Q: The target is an Asp23/Gls24 family envelope stress response protein from Corynebacterium lizhenjunii: MRLSPETAHLVRDAVLSVPGVAELHGGSFGEVALLFPGQRVTGLRPVSARDDSHLEVHVTVAFDPTGGSQAPNLQELAADVQRAAAQACPELERVDVIIADLKETS

The starting minibinder is: MISKEDFNELAKLLLKMKKKLKEIDKREGGPSSIKLYIRFENDFKTKKKKITIIIKDSKGFKAEFTLDL

A: All structures and binding effects here are model predictions, with nothing measured.

Q: What does Ile38Val do in the binder's first strand?

A: Predicted binding is essentially unchanged, so the starting sequence remains the working design. Either residue hydrogen-bonds to target Ile99 through the backbone, which a shorter side chain can leave intact.

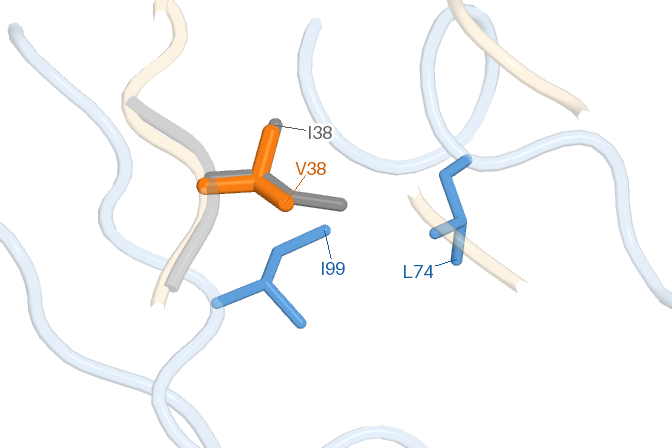
Ile38Val beside target Leu74 and Ile99, with the old side chain gray, the new one orange and target residues blue. In every panel, a dashed line is a polar contact in that particular model; some don't hold up in repeat predictions, and the text doesn't count them.

Q: What about Lys12Pro + Phe40Leu?

A: This variant is predicted to bind far more weakly and is dropped. It cannot be placed reliably on the target. Binder Lys12, in the first helix, lay against target Ala71 and Pro72, while Phe40, in the first strand, nestled among target Leu74, Gln75, Ala78 and Ile99. Proline may disrupt the helix, and leucine may underfill that largely nonpolar site.

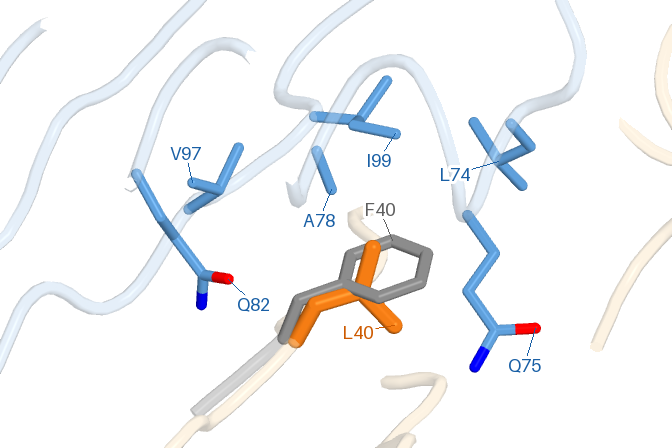
Phe40Leu among target Leu74, Gln75, Ala78 and Ile99.

Q: And Lys16Tyr + Ile51Gln?

A: The pair is predicted to bind more tightly and becomes the working design. Binder Lys16 rested on target Phe63, whereas tyrosine only grazes Phe63, Leu102 and Glu104. In the binder's second strand, Ile51 had no lasting contact, but glutamine hydrogen-bonds to target Gln75. That pairing of amides is a plausible source of the gain, though neither substitution appears alone.

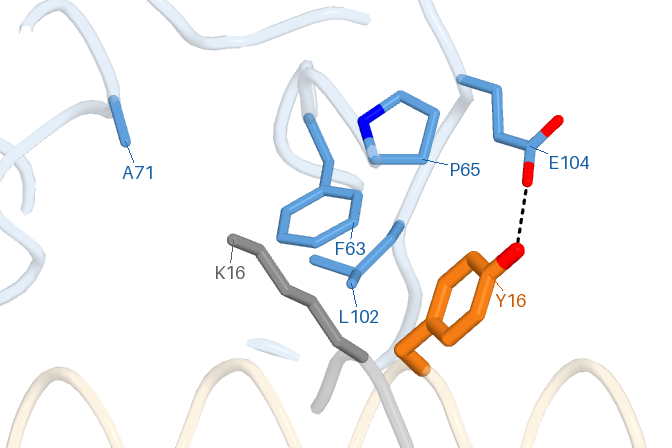
Lys16Tyr near target Phe63, Leu102 and Glu104.

Q: How does Leu15Met + Phe40Lys fare?

A: Much weaker binding is predicted, so neither is kept. In the binder's helix, Met15 adds target Ile99 and Asp101 to leucine's contact with Leu102. Binder Lys40 keeps the backbone hydrogen bonds and touches target Ala78 and Gln82, but loses Leu74, Gln75 and Ile99. A flexible, charged chain probably substitutes poorly for a ring here.

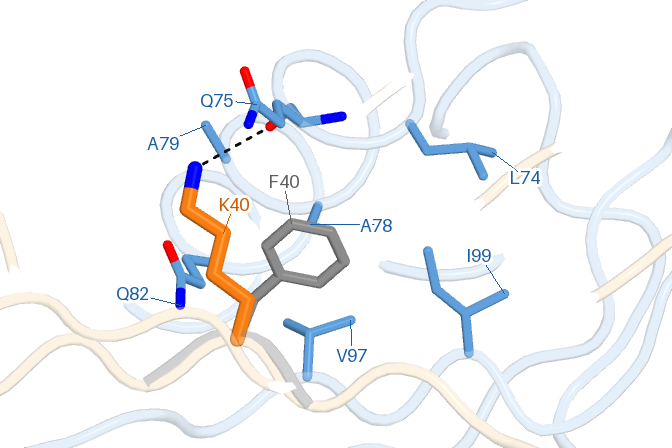
Phe40Lys near target Leu74, Ala78, Gln82 and Ile99.

Q: What happens with Leu15Ile + Phe40Ile?

A: It is predicted to bind more weakly and is set aside. Binder Ile15 still meets target Leu102. Binder Ile40 retains the backbone bonds and its contact with target Ala78, but no longer reaches Leu74, Gln75 or Ile99. This suggests that the site needs size and shape as well as hydrophobicity.

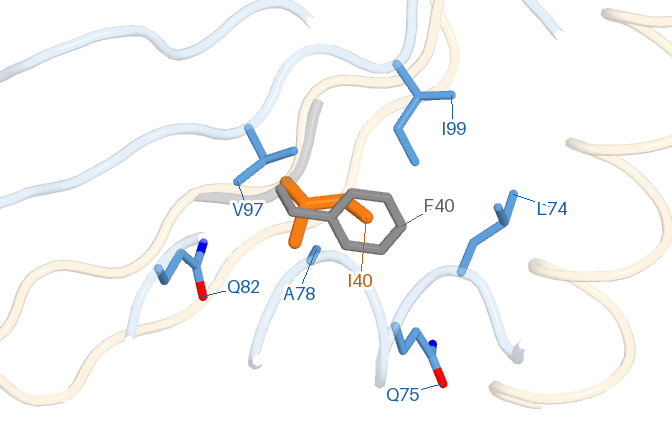
Phe40Ile near target Leu74, Gln75, Ala78 and Ile99.

Q: And Phe40Leu + Lys45Ala?

A: The variant is predicted to bind far more weakly and is discarded. No dependable binding arrangement emerges. Alanine cannot make the salt bridge that Lys45, in a binder loop, formed with target Glu93. Still, every replacement of binder Phe40 so far accompanies a setback, making the lost ring the likelier cause.

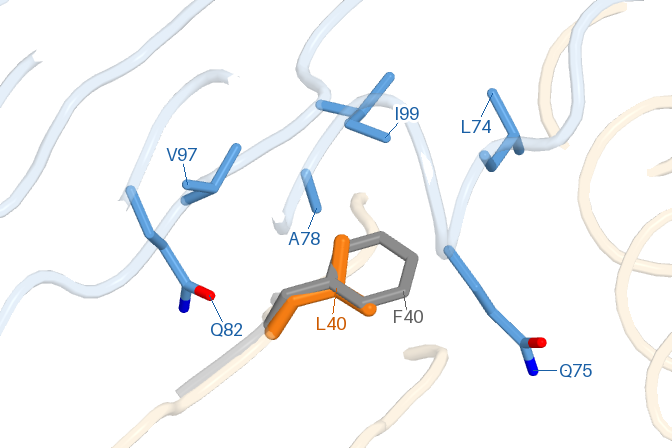
Phe40Leu amid target Leu74, Ala78, Gln82 and Ile99.

Q: What comes of Arg39Ile + Phe44Ile?

A: The model predicts weaker binding, and the working design stands. On the binder's strand, Arg39 formed salt bridges with target Glu56 and Asp96, while uncharged isoleucine keeps only the contact with Ile98. In the binder's loop, Ile44 holds its backbone bond to target Glu93 but gives up phenylalanine's contacts with Ala86, Leu92 and Val95. Either loss could matter.

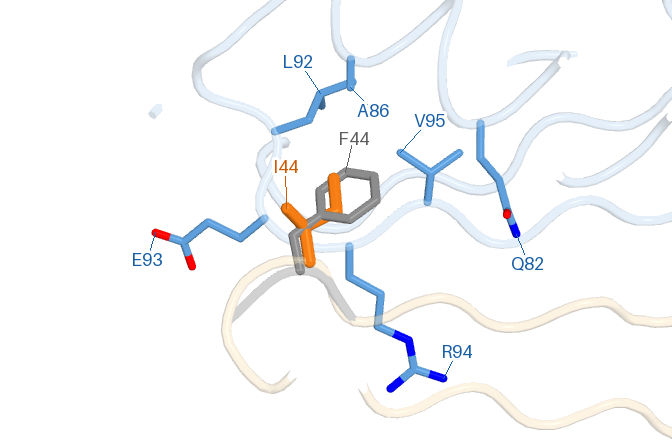
Phe44Ile near target Ala86, Leu92, Glu93 and Val95.

Q: What does Asp43Phe do alone?

A: It is predicted to bind much more weakly and is not adopted. Both residues, at the end of the binder's first strand, lie against target Arg94, so the contacts do not explain the drop. A small acidic residue may suit that positive neighbor better than a bulky ring.

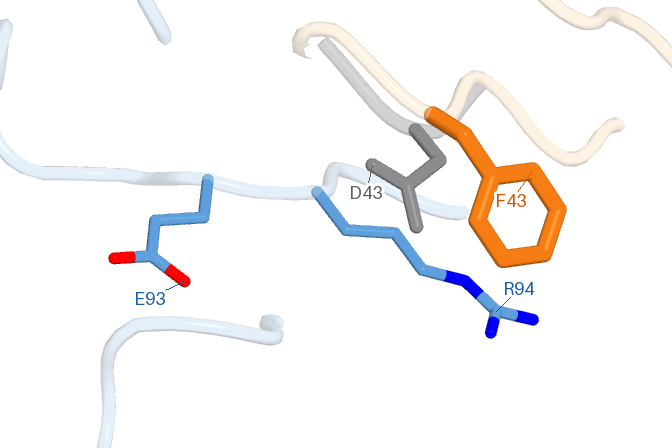
Asp43Phe beside target Glu93 and Arg94.

Q: How about the charge reversal Glu41Arg?

A: Predicted binding stays about level, and the working design keeps glutamate. Binder Glu41 formed a salt bridge with target Arg94 while sitting near the like-charged Asp96. Arginine does the opposite, and binder Arg39 loses its bridges to target Glu56 and Asp96. With both charges side by side on the target's strand, either choice seems to mix attraction with repulsion.

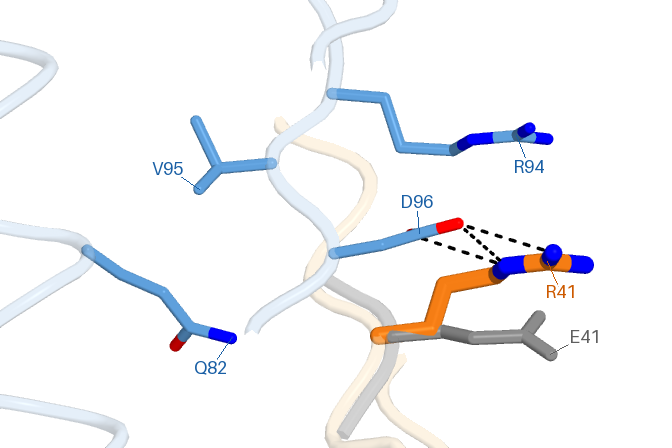
Glu41Arg beside target Arg94 and Asp96.

Q: And Arg39Tyr + Glu41Asp?

A: This pair is predicted to bind far more weakly and is rejected. Its position on the target is too uncertain to assign contacts. Tyrosine lacks the charge that binder Arg39 offered target Glu56 and Asp96, and the shorter aspartate might miss target Arg94, so the charge pairing may fail on both sides.

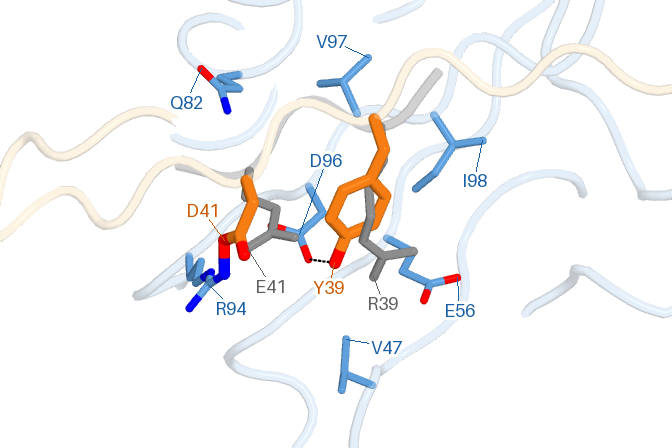
Arg39Tyr + Glu41Asp near target Glu56, Arg94, Asp96 and Ile98.

Q: What is the effect of Lys12Phe?

A: The variant is predicted to bind more tightly and takes over as the working design. In the previous one, binder Lys12 touched target Phe63 and Leu74. Phenylalanine sits against target Phe63, Ala71, Pro72 and Leu102, a nonpolar patch that probably favors an aromatic ring over a charged chain. Nearby, binder Asn8 gains a hydrogen bond to the backbone of target Pro72, and binder Tyr16 settles against target Leu102.

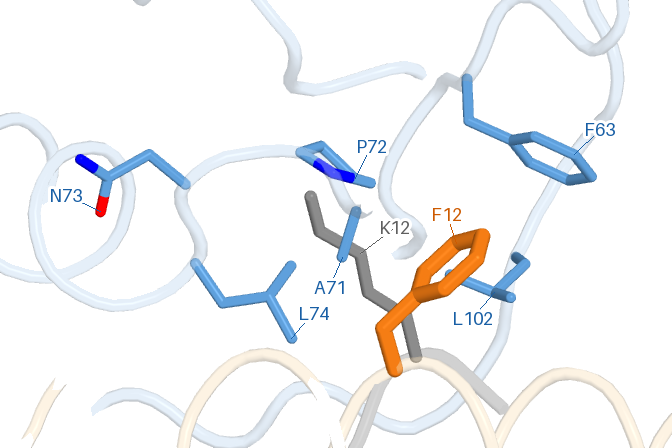
Lys12Phe among target Phe63, Ala71, Pro72 and Leu102.

Q: What about Phe44Gln + Lys45Glu?

A: Little change in binding is predicted, and neither is carried forward. Binder Gln44 hydrogen-bonds to the backbone of target Glu93 but abandons Ala86, Leu92, Arg94 and Val95, while binder Glu45 loses lysine's contact with Glu93. A new salt bridge between binder Lys20 and target Glu104 may compensate. The loop seems tolerant, which points toward Arg39Ile as the costlier half of Arg39Ile + Phe44Ile.

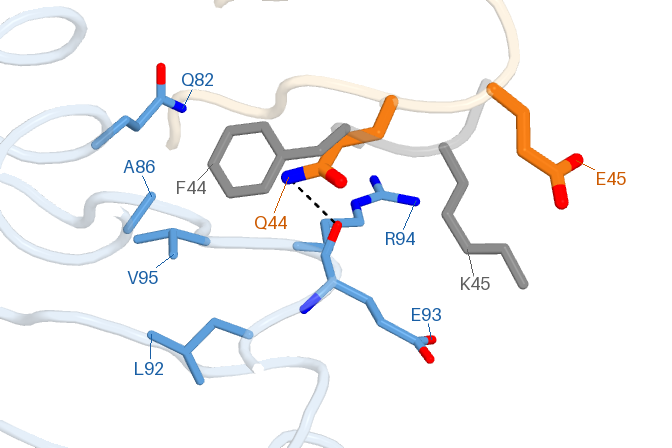
Phe44Gln + Lys45Glu near target Ala86, Leu92, Glu93 and Val95.

Q: And Lys22Arg + Leu36Val?

A: Tighter binding is predicted, making this the working design. Direct contacts do not explain it: neither residue at position 22 of the binder's helix holds a steady contact, and both at strand position 36 merely brush target Ala100. Elsewhere, binder Lys18 gains a salt bridge to target Asp101, while binder Lys19 loses a hydrogen bond to the backbone of target Leu102. The effect may be indirect and cannot be assigned to either substitution.

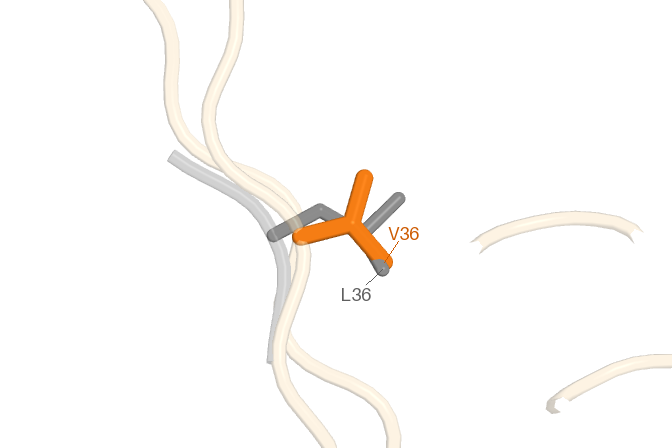
Leu36Val, with no target residue near enough to be drawn.

Q: How does Tyr37Val fare?

A: It is predicted to bind about equally well, so tyrosine stays. On the binder's strand, valine preserves tyrosine's contact with target Ile98 and adds Ala100. A small nonpolar side chain appears sufficient there.

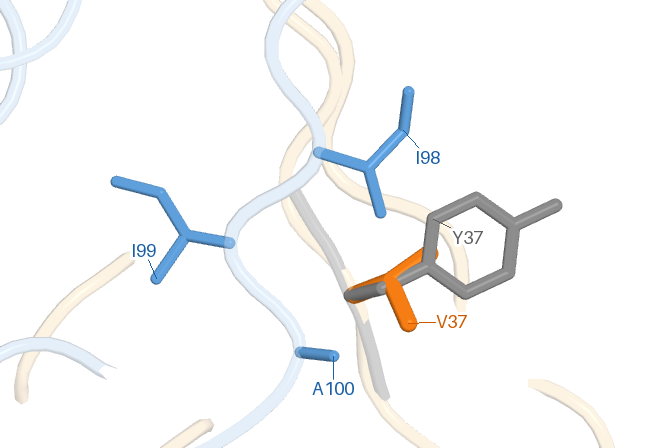
Tyr37Val beside target Ile98 and Ala100.

Q: And Tyr37Val + Ile38Val together?

A: Predicted binding hardly shifts, leaving the working design as it is. Binder Val37 again meets target Ile98 and Ala100. Binder Val38 keeps the backbone bond to target Ile99 but loses the side-chain contact that isoleucine makes in this design. Binder Leu15 now touches that target residue, perhaps making up the difference.

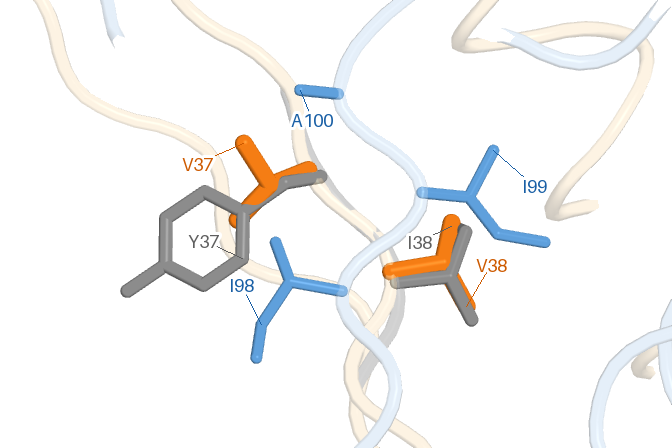
Tyr37Val + Ile38Val along target Ile98, Ile99 and Ala100.

Q: What does Ile38Val do alone in this working design?

A: The prediction is for similar binding, and isoleucine is retained. The backbone bond to target Ile99 persists, and binder Leu15 again picks up the side-chain contact. Strand pairing seems to matter more here than isoleucine's extra carbon.

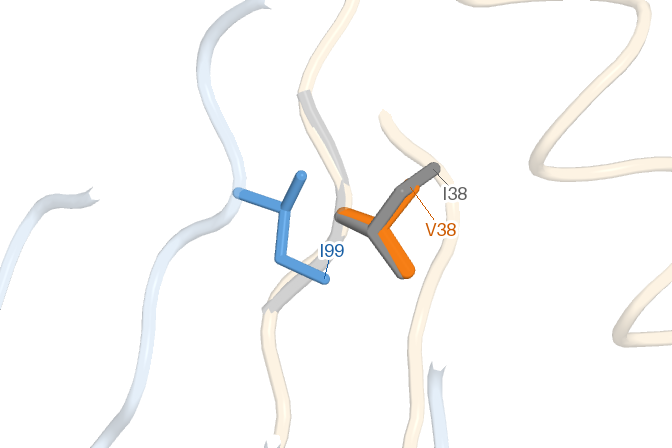
Ile38Val next to target Ile99.

Q: Which design is best overall?

A: The one carrying Lys12Phe + Lys16Tyr + Lys22Arg + Leu36Val + Ile51Gln, which is predicted to bind much more tightly than the start, with a confidently modelled interface: MISKEDFNELAFLLLYMKKKLREIDKREGGPSSIKVYIRFENDFKTKKKKQTIIIKDSKGFKAEFTLDL

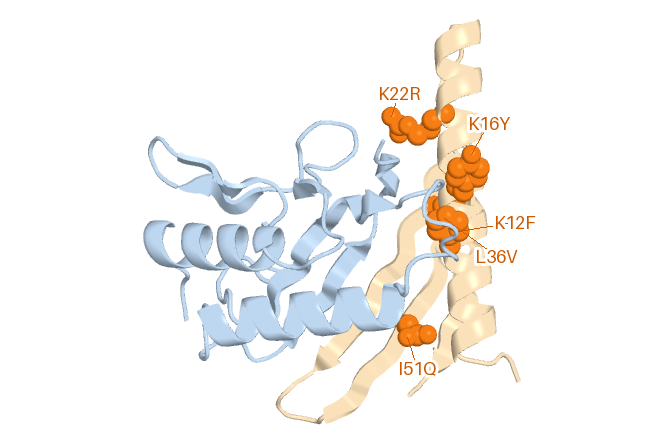
The whole final complex, with the target pale blue, the binder pale orange and side chains that differ from the start as orange spheres.

Q: What does this target want from a binder?

A: The predictions favor a binder strand whose backbone pairs with target Glu93 to Ile99, with a large aromatic ring at binder position 40 among target Leu74, Gln75, Ala78 and Ile99. That ring's role is inferred, since it is never replaced alone. They also favor phenylalanine at helix position 12, against target Phe63, Ala71, Pro72 and Leu102.

Among polar residues, they favor binder Arg39 facing target Glu56 and Asp96, and binder Asp43 beside target Arg94. Binder Gln51, next to target Gln75, helps as a pair with Tyr16, as does Arg22 with Val36. Binder positions 37 and 38 accept valine, 41 takes either charge, and loop positions 44 and 45 tolerate a polar pair.

The predictions argue against an aliphatic or charged residue at binder position 40, a bulky ring at 43, and probably an uncharged residue at 39 or proline at 12.